Designing a minibinder for a Lactobacillaceae nucleotide pyrophosphohydrolase

The surface that the binder covers on this nucleotide pyrophosphohydrolase is mostly helical. It combines aromatic and aliphatic side chains with many charged ones, and it takes in a tryptophan on an adjoining loop. The binder is a helical protein of 88 residues.

Target sequence: MSTETEKVIADLIAFRDQRQWQDFHTLTNLSRALGLEASEVEKIFLWKENDQALTQQDKTELKFELADVLTYAYYMCEKLKVDPNEIVEAKLAQNKKRHWQFEQKRGTK

Starting binder sequence: GREEFERLKAEVKREMLEVIRKYGIPLERVEGHIEVALSAPQIDLFKELSVKTMSVAAALVPDPEKRREAEEAFEEVKKRIEAFEASQ

Predicted starting complex, target first:
């Protein structure tokens, strides 16, 4: 894990501990909080026709809601004791194999 | 104390569900958000998650005038949480 990523996660854990929120940090609760933050991201777009309708205020709000999404994802990674960048790269490699397997299966039928 | 906080959660849950029903907000879209707010062990986290839940819920109302009315109704629920917070 990079030094920068380690520092962010350590800062997030320190914040959690300062607030005494440790009991909230179950994978179940974190996953639901992650879902709520993802809904906040979606909310920005719900009644817009396209991305060109986004104001500068909307883009600022989007930045902070994305930070909240990443925060809960990082808390989950810390609880699983995994590096967030490593799991993204591993899943990307897996997705590339699934695409090849899909293409091969389709070609034989 | 703890009993007063649990009573606050029950009251806020009831009030949120009443607004959700009144404005036709699809409960299945927001019930997970309600549950995570109710799981908060402390008032600061409960307030944060409840406010976000109500904001998401109101945004699901398609008619802009009814959406604004739902937002105002949820603001009254937020004021209840804030009053409790100030009393502690």
């Amino acid at each position: 894990m990079s030094t920068e990523t380690e520092k962010v996660i350590a800062d997030l854990i320190a914040f959690r501990d300062q607030r005494q929120w440790q009991d909230f940090h179950t994978l179940t609760n974190l996953s639901r909080a992650l879902g709520l933050e993802a809904s906040e991201v979606e909310k920005i777009f719900l009644w817009k026709e396209n991305d060109q309708a986004l104001t500068q205020q909307d883009k600022t709000e989007l930045k902070f809601e994305l930070a909240d999404v990443l925060t809960y994802a990082y808390y989950m990674c810390e609880k699983l004791k995994v590096d967030p960048n490593e799991i993204v790269e591993a899943k990307l490699a897996q997705n590339k194999k699934r695409h090849w397997q899909f293409e091969q299966k389709r070609g034989t039928k | 104390g703890r009993e007063e906080f649990e009573r606050l959660k029950a009251e806020v849950k009831r009030e949120m569900l009443e607004v959700i029903r009144k404005y036709g907000i699809p409960l299945e879209r927001v019930e997970g958000h309600i549950e995570v707010a109710l799981s908060a062990p402390q008032i600061d986290l409960f307030k944060e998650l409840s406010v976000k839940t109500m904001s998401v819920a109101a945004a699901l109302v398609p008619d802009p005038e009814k959406r604004r009315e739902a937002e105002e109704a949820f603001e009254e629920v937020k004021k209840r949480i804030e009053a409790f917070e100030a009393s502690q």

Every structure and every effect on binding described here is a computer prediction, not a measurement. Each design is made from, and compared with, the best one so far, called the parent.

1. Problem: Binder Pro41 rests against target Phe24, and binder Arg67 against target Trp47. What do P41A and R67Q do together? Solution: The modelled interface deteriorates, and the parent stays. The binder cannot be placed reliably, so its new contacts are unknown. A looser loop or poorer cover of the tryptophan could be responsible.

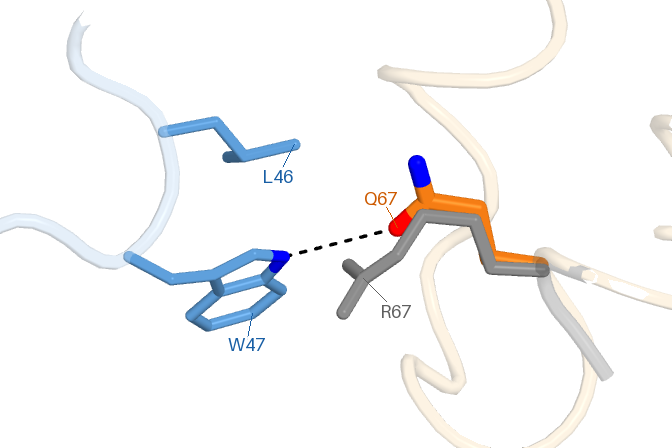
R67Q near target Leu46 and Trp47, with the old side chain in gray, the new one in orange and target residues in blue. Dashes in these pictures mark polar contacts in a single prediction; a bond that most other predictions lack is treated as absent in the text.

2. Problem: Lys52, in binder helix 3, lies against target Leu36, Glu37 and Glu40 and forms salt bridges with Glu37 and Asp68. How does K52V fare? Solution: It is predicted to destabilize the complex and is dropped. No dependable binding geometry emerges, probably because valine has neither the reach nor the charge for this acidic patch.

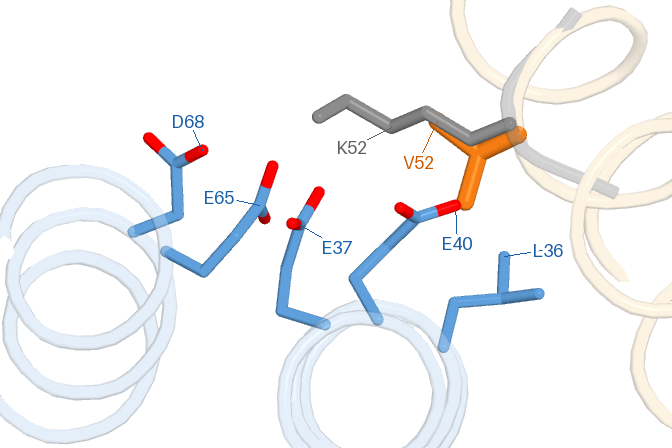
K52V with target Leu36, Glu37, Glu40, Glu65 and Asp68.

3. Problem: Ala40, in a binder loop, only grazes target Phe24. What follows from A40V? Solution: The predicted effect is negative, so alanine stays. The binder's position becomes uncertain; the loop may lack room for a branched side chain.

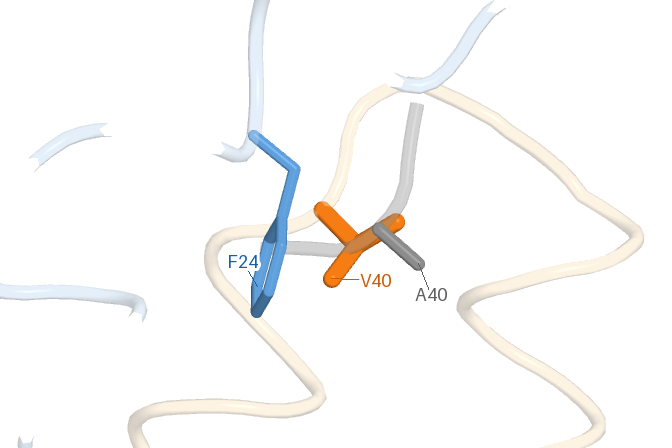
A40V beside target Phe24.

4. Problem: Binder Pro41 meets target Phe24, while Val56 in helix 3 sits against target Ser39 and Glu40. What happens with P41T and V56L? Solution: The pair is predicted to be harmful and is discarded. No trustworthy arrangement is found. Losing the proline ring or crowding the target with leucine might each contribute.

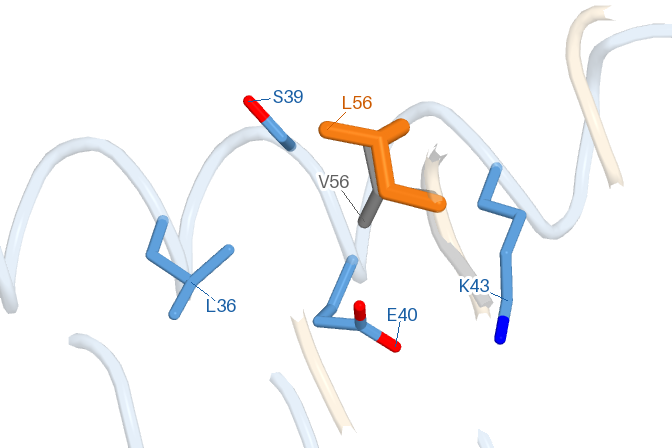
V56L with target Leu36, Ser39, Glu40 and Lys43.

5. Problem: Leu45, in binder helix 3, nestles against target Trp21 and Phe24. What is the effect of L45I? Solution: It is predicted to be deleterious, and leucine remains. The new contacts cannot be read with confidence. Since the two residues are isomers, shape or helix preference probably matters beyond hydrophobicity.

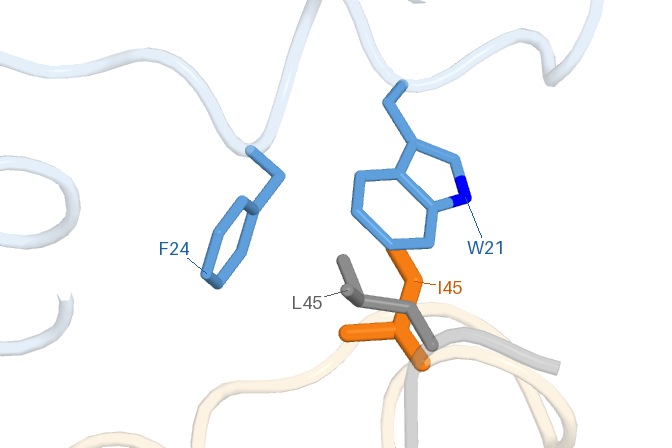
L45I beside target Trp21 and Phe24.

6. Problem: How does L45W, at the same binder position against target Trp21 and Phe24, compare with the parent? Solution: The modelled interface deteriorates, and the mutation is left behind. The binder finds no well-defined placement, perhaps because an indole is too bulky for the space leucine fills.

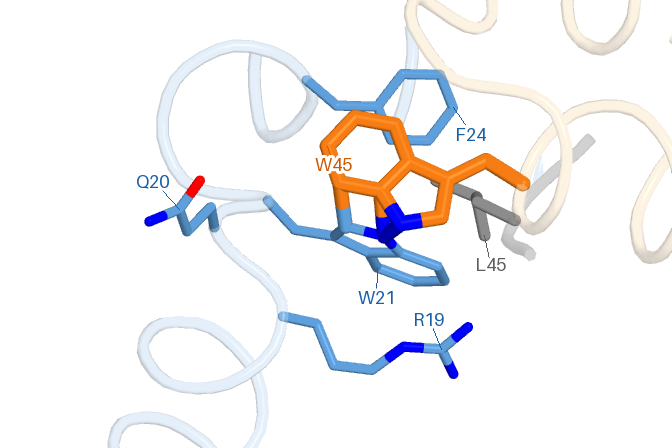
L45W with target Arg19, Gln20, Trp21 and Phe24.

7. Problem: Binder loop residue Gln42 hydrogen-bonds to target Trp21, and Ser55 in helix 3 to target Lys43. What do Q42A and S55E bring? Solution: Together they are predicted to be neutral, and the parent is retained. Ala42 hardly reaches Trp21, while Glu55 forms a salt bridge with Lys43 but sits near the like charge of target Glu40. Gains and losses may cancel.

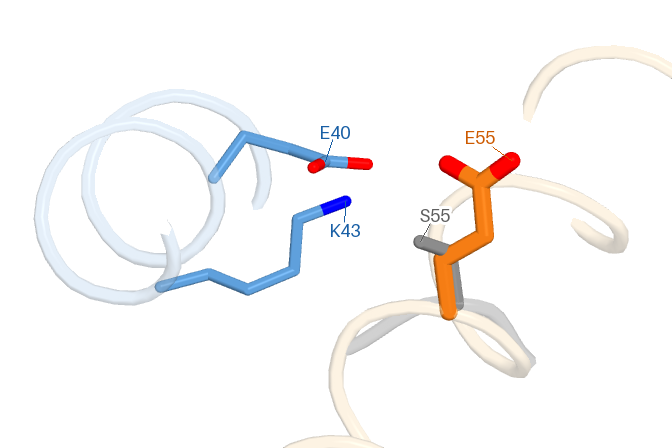
S55E with target Glu40 and Lys43.

8. Problem: Leu49, in binder helix 3, leans on target Phe24. What does L49A do? Solution: The predicted effect is negative, so leucine is kept. The complex is too uncertain to inspect, but alanine plausibly leaves a gap beside the aromatic ring.

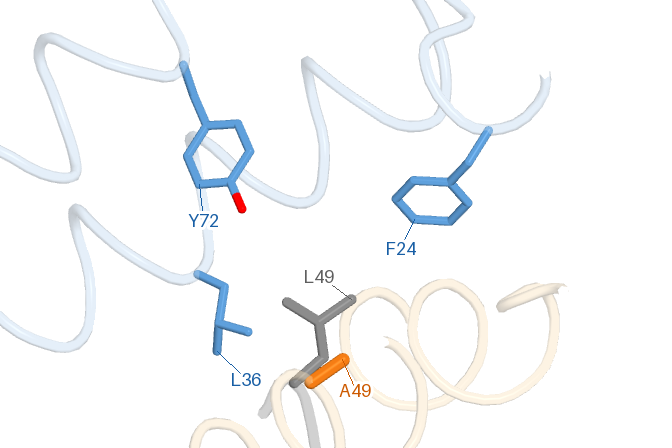
L49A with target Phe24, Leu36 and Tyr72.

9. Problem: Binder Pro41 and Leu45 both contact target Phe24, and Leu45 also meets target Trp21. How do P41F and L45V fare? Solution: They are predicted to destabilize the complex and are dropped. No reliable binding mode appears. Either could spoil the fit, phenylalanine by adding bulk or valine by shortening the reach.

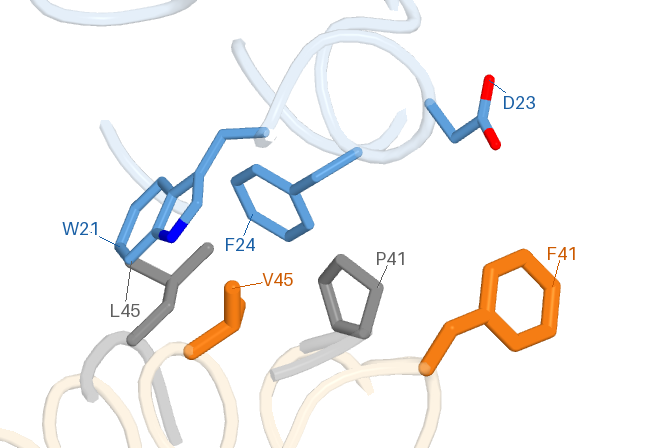
L45V and P41F with target Trp21, Asp23 and Phe24.

10. Problem: Arg29, in binder helix 2, forms a salt bridge with target Glu42. Ala59, in helix 3, touches target Lys43 and makes a backbone hydrogen bond to target Trp47. What comes of R29N with A59N? Solution: The pair is predicted to be deleterious, and the parent stands. With the binder's placement in doubt, lost charge pairing and crowding at position 59 both remain possible causes.

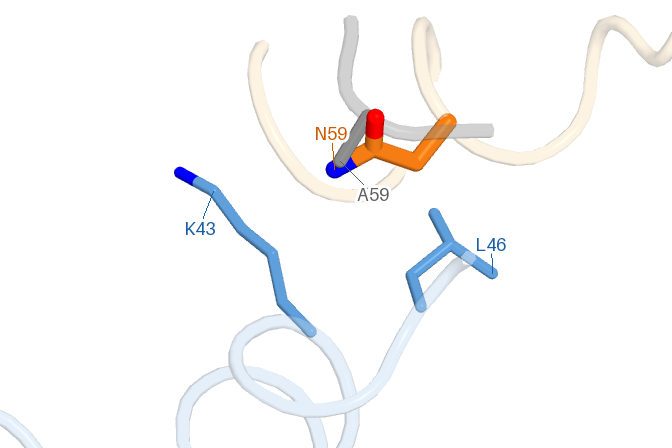
A59N with target Lys43 and Leu46.

11. Problem: Binder Leu49 offers a nonpolar surface to target Phe24. What is the result of L49R? Solution: It is predicted to be harmful and is not kept. The new contacts are unresolved, though burying a charge in a hydrophobic patch is likely to be costly.

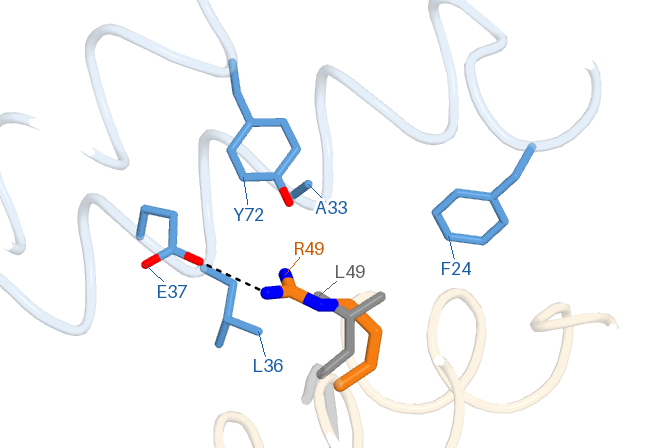
L49R with target Phe24, Ala33, Leu36, Glu37 and Tyr72.

12. Problem: Binder Ala40 makes only glancing contact with target Phe24. What does A40M change? Solution: The modelled interface deteriorates, so alanine stays. No convincing arrangement results. As flexible methionine shares valine's fate, size may be the difficulty more than branching.

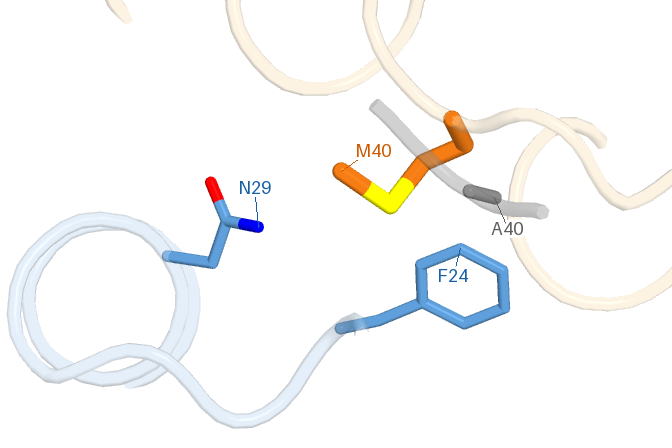
A40M with target Phe24 and Asn29.

13. Problem: Gly32, in binder helix 2, just brushes target Arg32. How does G32S fare? Solution: The modelled interface improves greatly, and this design becomes the parent. Serine also just brushes the arginine, so the contacts do not explain the gain. Replacing flexible glycine may steady the helix.

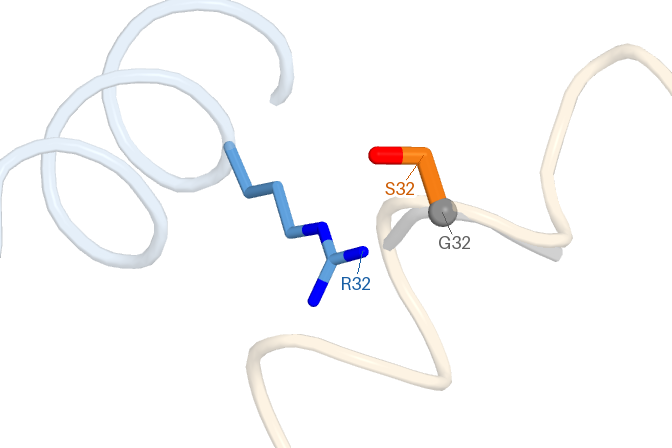
G32S beside target Arg32.

14. Problem: In the parent carrying Ser32, binder Gln42 hydrogen-bonds to target Trp21. What does Q42K do? Solution: It is predicted to stabilize the complex and is carried forward. Lys42 trades the hydrogen bond for packing against Trp21. Its long aliphatic stem and positive charge may both suit the electron-rich indole.

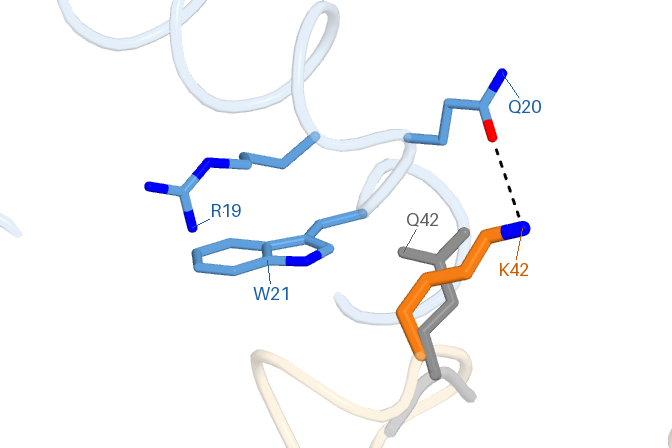
Q42K with target Arg19, Gln20 and Trp21.

15. Problem: In binder helix 2, His33 touches target Leu36 and hydrogen-bonds to target Ser39, while the binder's own Ser39 contacts target Phe24. What follows from H33F and S39M? Solution: The pair is predicted to be beneficial and joins the parent. Phe33 lies across target Gly35, Leu36 and Ser39, and Met39 reaches target Phe24 and Asn29. Binder Ser32 now settles against target Arg32, while binder Val36 loses touch with target Ala33. Broader nonpolar contact probably helps, but neither mutation can be credited alone.

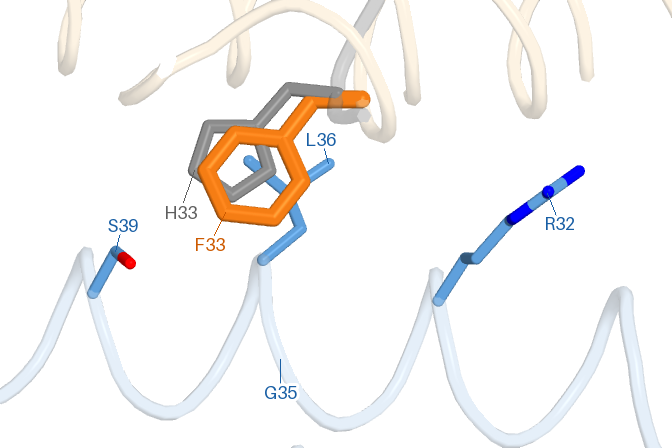
H33F with target Arg32, Gly35, Leu36 and Ser39.

16. Problem: Binder Leu45 sits against target Trp21 and Phe24, and binder loop residue Val61 skims target Trp47. What do L45I and V61Y do to this parent? Solution: The predicted effect is strongly negative, and both are dropped. Ile45 keeps the same partners, and Tyr61 still only skims Trp47. Salt bridges form from binder Arg29 to target Glu42 and from binder Glu48 to target Arg19. However, binder Met39 loses its packing with target Phe24 and Asn29, as does binder Lys42 with target Gln20, and these losses may outweigh the new bridges. Design 5 casts suspicion on L45I, though V61Y may contribute.

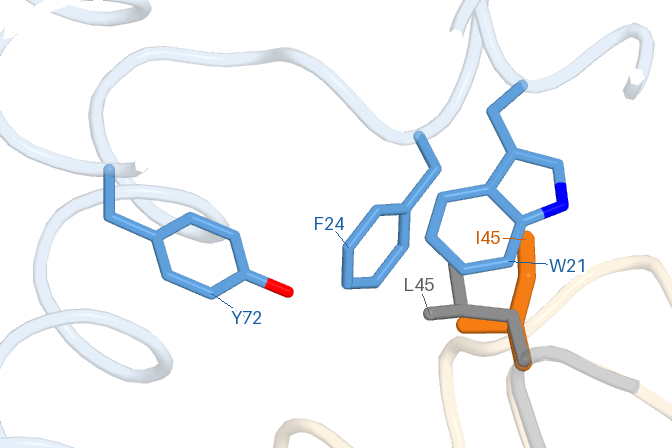
L45I with target Trp21, Phe24 and Tyr72.

The best design overall is design 15, which carries G32S, H33F, S39M and Q42K. Its modelled interface is greatly improved over the start and is predicted with confidence.

Final binder sequence: GREEFERLKAEVKREMLEVIRKYGIPLERVESFIEVALMAPKIDLFKELSVKTMSVAAALVPDPEKRREAEEAFEEVKKRIEAFEASQ

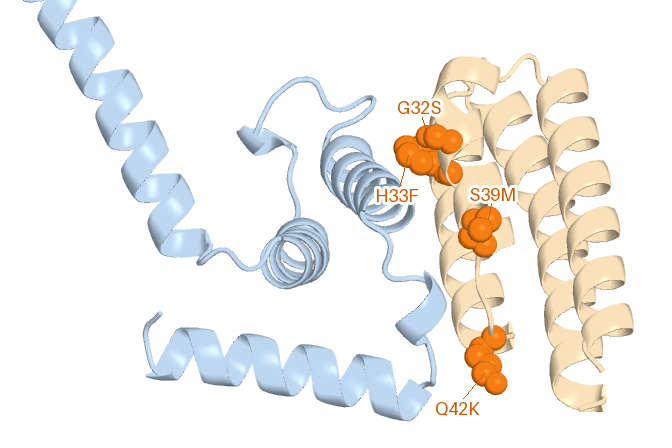
The whole final complex, with the target in pale blue, the binder in pale orange and side chains that differ from the start as orange spheres.

The predictions favor a closely fitted nonpolar surface around target Trp21 and Phe24. On the binder, that means leucine at 45 and 49, a small alanine at 40, and lysine at 42, which in the final complex also hydrogen-bonds to target Gln20. Binder Pro41 seems worth keeping, although it is only ever changed alongside another residue. Along helix 2, the predictions prefer serine to glycine at 32, and Phe33 and Met39 as a pair.

The acidic patch at target Glu37 and Asp68 appears to want a long, positive side chain such as binder Lys52. Other modelled contacts persist without being tested singly: binder Asp44 pairs with target Arg19, binder Val36 and Val56 lie against the helical surface, and binder Ala59, Pro62 and Arg67 meet target Trp47.

The predictions argue against enlarging binder position 40, putting a beta-branched or bulky residue at 45, shrinking or charging 49, and making 52 short and nonpolar. They also suggest that added salt bridges need not pay off when existing contacts are lost.